The binder covers a patch of a STAS domain-containing protein, from an unclassified gammaproteobacterium, where a helix ends and a short loop leads into a strand. Neighbouring loops form the rim. The binder is a nanobody, numbered sequentially along its chain. All structures here, and all verdicts on binding, are computed rather than measured.

Target sequence: MTEGKTADAADDGGGGRLVLPESLTIGEVGNYHEVLVRHLDRQSEVHIDGQALEVVDGAGMQLLLAFVKDAVSRSLPVNWIGASPRLLGSARQLGVSSAMQLDQLQNTH

Starting nanobody: DVQLQESGGGLVQAGGSLRLSCAASGSILSFLNIGWWRQAPGKEREFVARIYNGESTDLADSVKGRFTISIDSAENTLALQMNRLKPEDTAVYYCFANSEGNYWGQGTQVTVSS

A model of the two together, with the target as the first chain:
Amino acid sequence: MTEGKTADAADDGGGGRLVLPESLTIGEVGNYHEVLVRHLDRQSEVHIDGQALEVVDGAGMQLLLAFVKDAVSRSLPVNWIGASPRLLGSARQLGVSSAMQLDQLQNTH
Amino acid sequence: DVQLQESGGGLVQAGGSLRLSCAASGSILSFLNIGWWRQAPGKEREFVARIYNGESTDLADSVKGRFTISIDSAENTLALQMNRLKPEDTAVYYCFANSEGNYWGQGTQVTVSS
């Protein structure tokens, strides 16, 4: 397991903050799926920091989309702290920016 | 553009009751998920109660049996009936809805004195 060294979502202080890794691709999504599900079981506001995400593929994007949809289905607030240009670009290209609630970063101030 | 406004907060003695209301700028039945969160001084905002699809309800363990959440279609409001209040229930209570984004009210203060 390569995740124990870095600050993954489960280790980010426990305050409902989820820090996305630098890479989220087909090789990593299985590990992060479990982390994301456990995060939602806390019934806390979800704060997602996607500023570090530099490498993401279709599997990674589908995982993030499913996570946000699950949080919404549980009536949990989803708050994006930030998102990398790669994340925003990938979401736009796939047409999922609104579904992932990334539009909240537009005109945040 | 969704606007939510809470009302009904105030000061109440322990053991008392209070009813909070949340008015929405559009039909409240149009929200897929709507509910109440609260924030005590120095603490993170925490879940209190929610309604899914206008029907199913869920309450935090700390308020089960004491609080009831409902939608009043005639008034177009979300309500939180709070019974047997405890000092630990003291907080600002926020109405929350989400769909494409997060929508919060400004909050209403509830203070429970011992």

The starting model has the nanobody's three variable loops, CDR1 to CDR3, against the target's Val72 to Val78. Framework residues Trp37 and Trp104 rest on the target's Pro77 and Glu45, and framework Arg45 forms a salt bridge with that glutamate.

The first variant combines Arg50Gln in CDR2 with Phe96Trp in CDR3. Arg50 hydrogen-bonds to the backbone of target Arg74 and leans on Ser75, while Phe96 lies against target Pro77. Predicted recognition of the target is much poorer, and no reliable pose emerges. Glutamine may lack the reach, or tryptophan may crowd the proline.

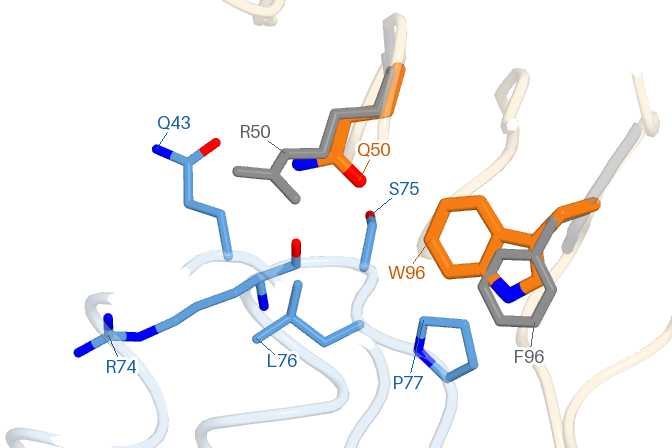
Arg50Gln and Phe96Trp laid onto the earlier pose near target Arg74, Ser75 and Pro77, with old side chains gray, new ones orange and target residues blue. The close-ups each come from a single predicted structure, whose polar contacts are dashed; the discussion ignores those that don't recur across predictions.

Asn33Asp alters a CDR1 residue that hydrogen-bonds to target Ser75 and the Val72 backbone. Computed affinity turns out far lower, with no dependable placement of the nanobody. Aspartate lacks asparagine's hydrogen-bond donor, which may leave the Val72 carbonyl without a partner in this design.

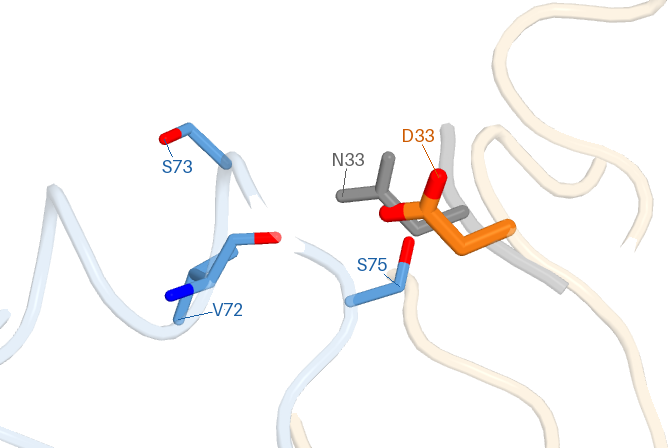
Asn33Asp near target Val72, Ser73 and Ser75.

Glu100Phe and Asn102Asp both fall in CDR3. Glu100 grazes target Ser98 and Gln101; Asn102 rests on target Pro77 and hydrogen-bonds to the Val78 backbone. Modelled binding gets much worse, and the pose becomes uncertain. Losing the amide donor beside the target strand could be responsible, as could the bulky new ring.

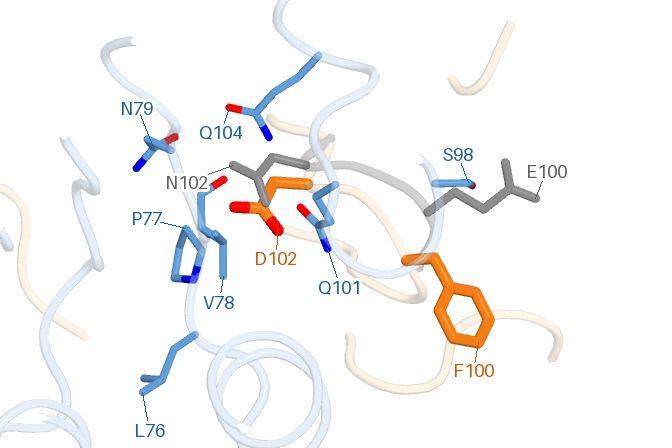
Glu100Phe and Asn102Asp laid onto the earlier pose near target Val78, Ser98 and Gln101.

Glu100Asp shortens that same lightly engaged glutamate. Binding is expected to persist about unchanged, so the starting design stays. Asp100 just brushes target Gln101, and framework Glu44 gains a hydrogen bond to the backbone of target Gly15. The length of this peripheral acid seems to matter little.

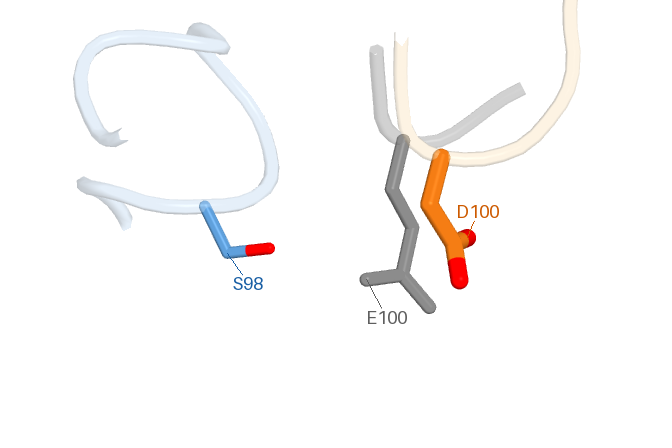
Glu100Asp near target Ser98.

Asp58Tyr changes a CDR2 residue with no lasting target contact, and Phe96Leu replaces the ring against target Pro77. The predicted interface is much weaker than that of the best design so far, with no trustworthy pose. Proline stacks well on aromatic faces, which leucine cannot offer, though the two replacements are not separated here.

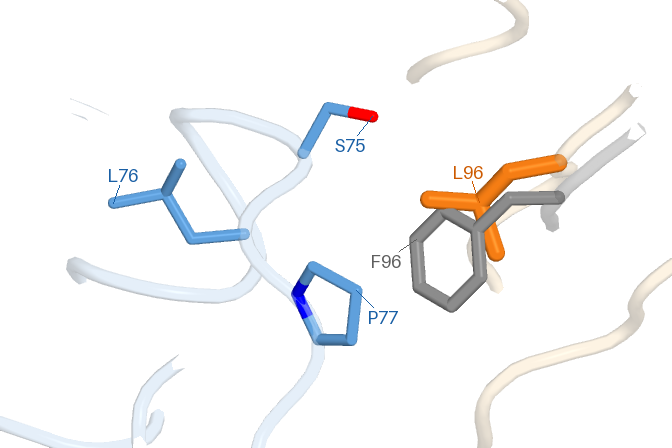
Phe96Leu near target Ser75, Leu76 and Pro77.

Asn98Ser and Asn102Ala trim two CDR3 amides. Asn98 skims target Val72, Ser75 and Leu76, and Asn102 holds the Val78 backbone. The computed affinity trails far behind that of the best design so far, and the complex is poorly defined. The smaller side chains may no longer reach the target's main chain.

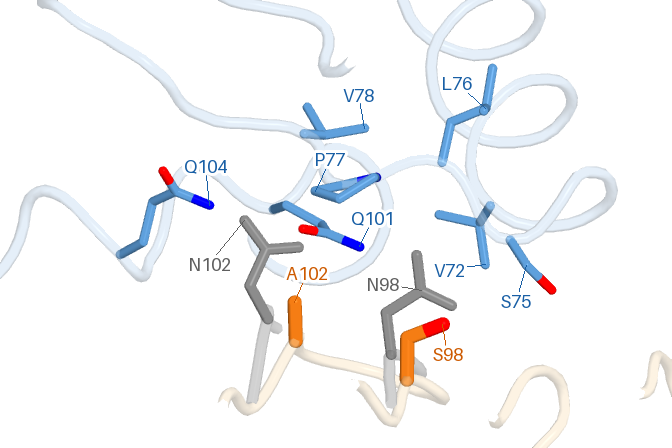
Asn98Ser and Asn102Ala laid onto the earlier pose near target Val72, Pro77 and Val78.

Asn102Thr changes only the residue touching target Pro77 and Val78. In this variant, predicted recognition is much poorer, with no convincing pose. Threonine is polar, but its short, branched side chain probably cannot put a donor where the amide does.

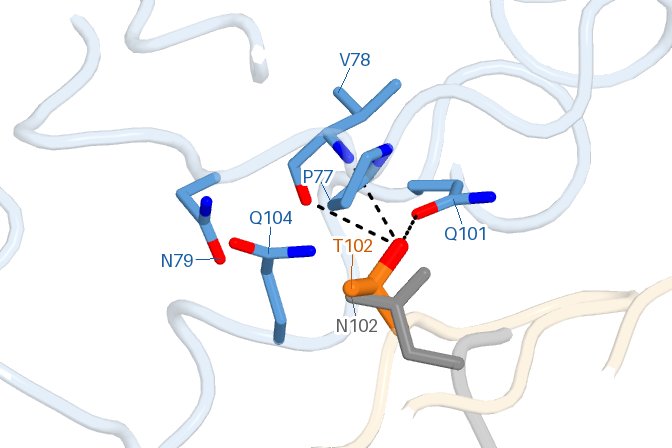
Asn102Thr near target Pro77, Val78 and Asn79.

Gly101Arg enlarges a CDR3 residue that lightly meets target Gln101, while Asn102Ala again removes the amide facing Val78. Modelled affinity turns out far lower, and the nanobody finds no settled position. The missing amide is a plausible cause, although arginine may contribute.

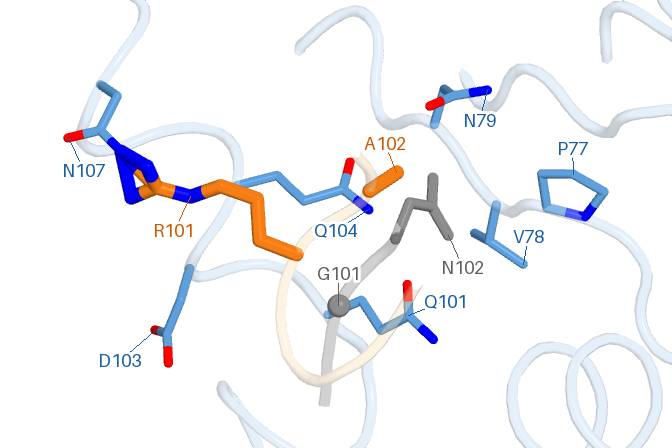
Gly101Arg and Asn102Ala near target Val78, Gln101 and Gln104.

Gly101Gln and Asn102Phe revisit the same two residues, beside target Gln101 and Val78 respectively. Predicted binding gets worse. The new glutamine makes no sustained contact, and Phe102 spreads over target Val72, Ser75, Leu76 and Pro77 without bonding to Val78. Nanobody Asn98 gains a hydrogen bond to the Val72 backbone, and the Glu100 backbone gains one to target Gln101. However, Asn33 loses its bond to Ser75, Phe96 leaves Pro77, and Trp104 leaves Glu45. The added packing apparently does not repay these losses.

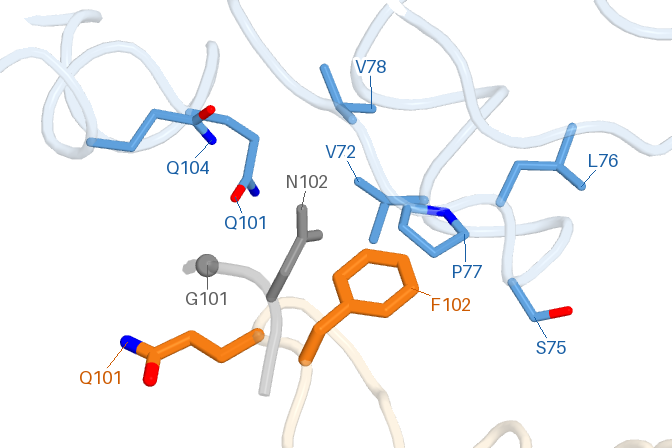
Gly101Gln and Asn102Phe near target Val72, Leu76, Pro77 and Gln101.

Arg50Ile and Phe96Met put aliphatic side chains at the contacts with target Arg74, Ser75 and Pro77. Binding is expected to deteriorate sharply, and no reliable pose remains. Isoleucine cannot reproduce arginine's long polar reach, and methionine has no flat ring; either could matter.

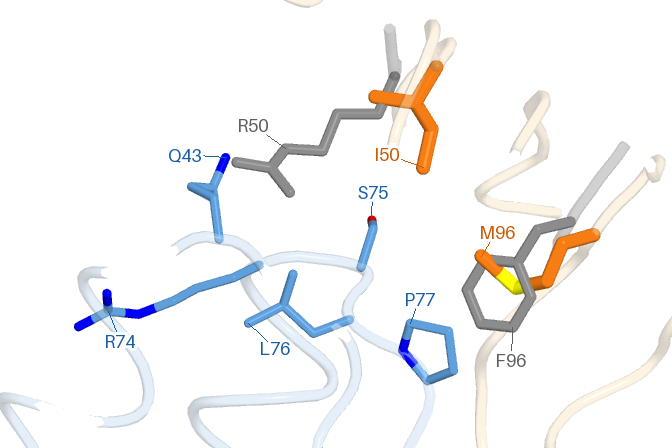
Arg50Ile and Phe96Met near target Arg74, Ser75 and Pro77.

Asp58Tyr, away from the contacts, is next paired with Asn102Gln, at the residue bonded to target Val78. The predicted interface is stronger, and this becomes the best design so far, with both replacements carried forward. Tyr58 stays clear of the target, while Gln102 keeps the Val78 bond. Nanobody Asn98 now hydrogen-bonds to the Val72 backbone, and the Glu100 backbone to target Gln101. Asn33 gives up its bond to Ser75, and Arg50 its bond to Arg74. The longer amide may let CDR3 settle differently, but neither replacement is tested alone.

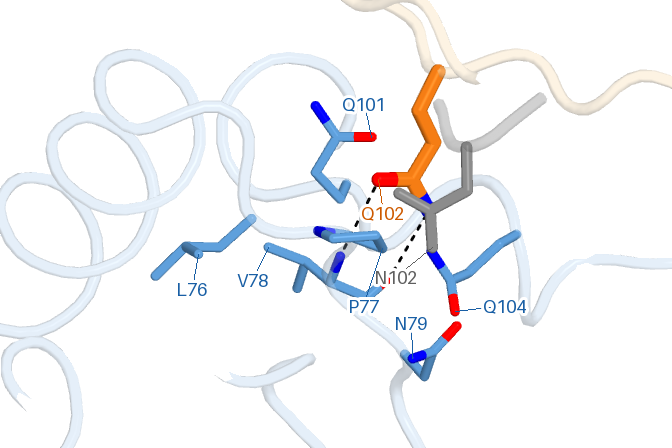
Asn102Gln near target Pro77, Val78 and Gln101.

On this background, Asn98Phe replaces the amide bonded to the backbone of target Val72. Its computed affinity falls far short of the best design so far, with no credible pose. Phenylalanine cannot make that side-chain bond and is probably too large for the space at the helix end.

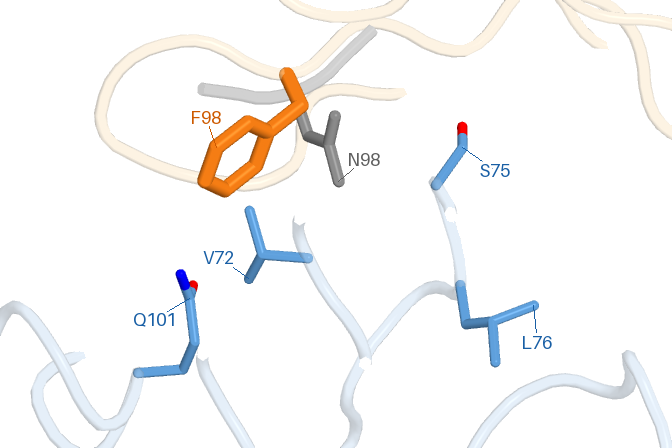
Asn98Phe laid onto the earlier pose near target Val72, Ser75 and Leu76.

Phe96Leu and Glu100Leu change the ring on target Pro77 and the residue whose backbone bonds to target Gln101. Predicted recognition is much poorer, and the placement is unresolved. A backbone bond could in principle survive the swap at 100, so suspicion falls on the lost ring, without proof.

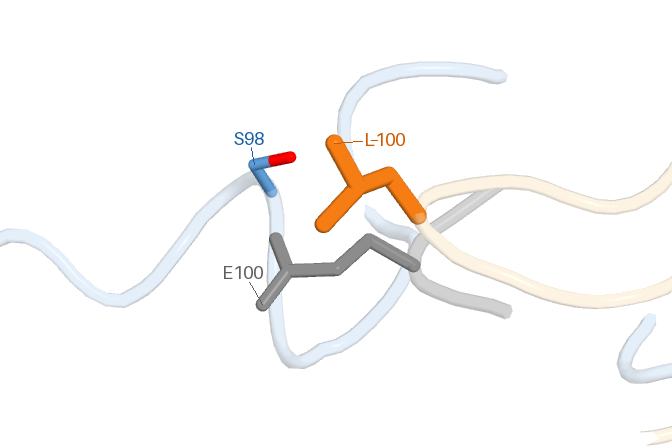
Glu100Leu laid onto the earlier pose near target Ser98.

Gly101Pro replaces the glycine that brushes target Gln101. Modelled affinity turns out far lower, with no dependable pose. Proline restricts the backbone and removes its amide hydrogen, which likely distorts CDR3 between the contacts made by Glu100 and Gln102.

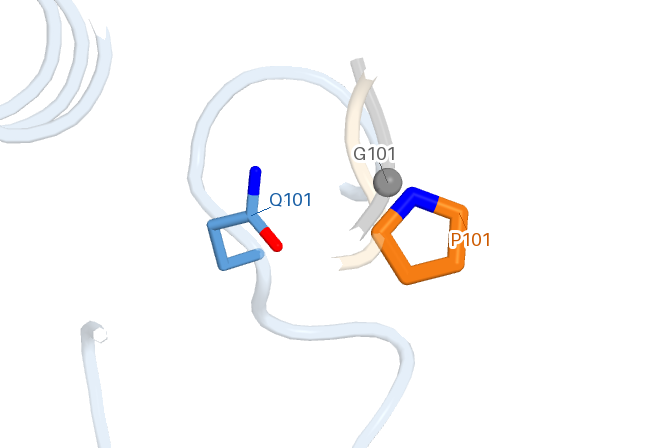
Gly101Pro laid onto the earlier pose near target Gln101.

Arg50Leu and Tyr52Leu both lie in CDR2. Arg50 now rests against target Arg74 and Ser75, and Tyr52 grazes Ser73. Predicted binding gets much worse, and the complex is again ill defined. Arginine's long side chain may matter even without its hydrogen bond, though the change at 52 could share the blame.

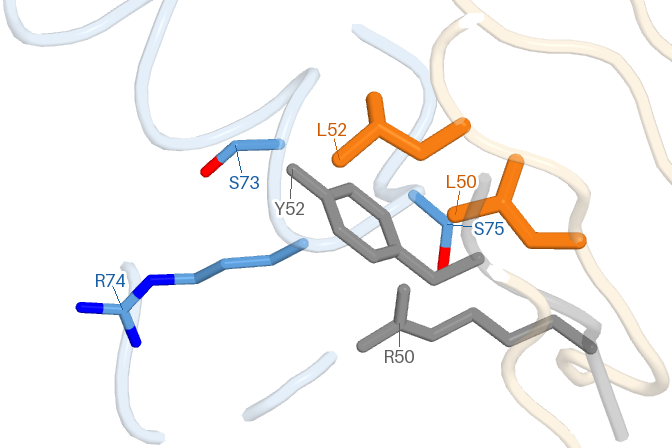
Arg50Leu and Tyr52Leu near target Ser73, Arg74 and Ser75.

Tyr52Ser and Gly101Lys alter two residues that only skim the target, at Ser73 and Gln101 respectively. Binding is expected to improve, and both replacements pass into the new best design so far. Ser52 has no persistent contact, and Lys101 still only brushes target Gln101. The contacts do not explain the gain, and neither replacement can be credited alone.

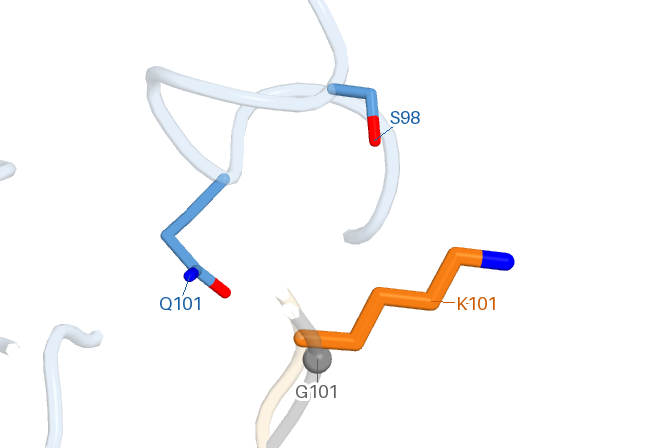
Gly101Lys near target Ser98 and Gln101.

Asn33Asp is tried again on this design, where Asn33 hydrogen-bonds to the backbone of target Val72 and rests on Ser75. The predicted interface is stronger than that of the best design so far, and the replacement is kept. Asp33 hydrogen-bonds to Ser75. Nanobody Gln102 adds a bond to the Leu76 backbone and settles against Pro77, while Arg45 and Trp104 lose their packing against target Glu45. A plausible reason for the reversal is that Asn98 now satisfies Val72, freeing position 33 to accept a bond from the serine hydroxyl.

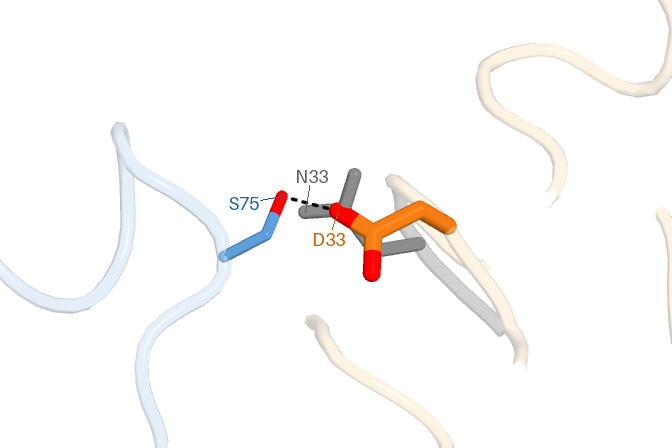
Asn33Asp near target Ser75, with the old binder laid onto the new pose.

This variant is the best overall, carrying Asn33Asp, Tyr52Ser, Asp58Tyr, Gly101Lys and Asn102Gln. It is predicted to bind far better than the starting nanobody, with a confidently modelled interface.

Final nanobody: DVQLQESGGGLVQAGGSLRLSCAASGSILSFLDIGWWRQAPGKEREFVARISNGESTYLADSVKGRFTISIDSAENTLALQMNRLKPEDTAVYYCFANSEKQYWGQGTQVTVSS

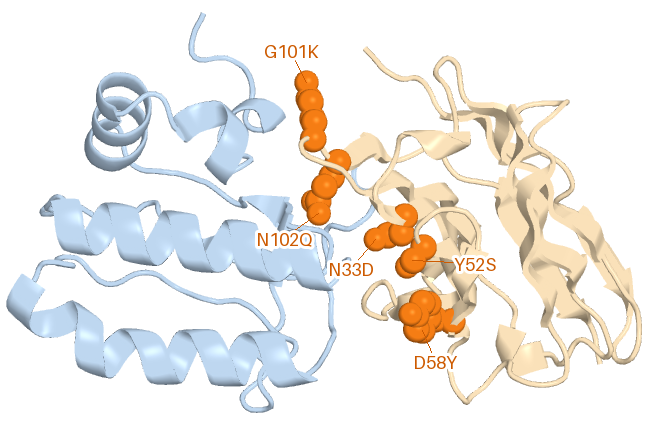
The whole final complex, with the target pale blue, the nanobody pale orange and side chains that differ from the start as orange spheres.

The predictions favor a binder that surrounds target Pro77 with aromatic rings, here Trp37, Phe96 and Trp104, and meets the neighbouring backbone with amides: Asn98 for Val72, and Gln102 for Leu76 and Val78. They also favor Arg45 opposite target Glu45, Arg50 against Ser75, and a CDR3 shape that brings the backbone of residue 100 to target Gln101. Aspartate at 33 suits Ser75, but only in the later design, where Asn98 already bonds to Val72. Nanobody positions 52, 58 and 101 leave some room for change. The predictions argue against proline at 101, phenylalanine at 98 and giving up the amide at 102. Every variant replacing Arg50 or Phe96 also fares badly in the models, although always with a second replacement present.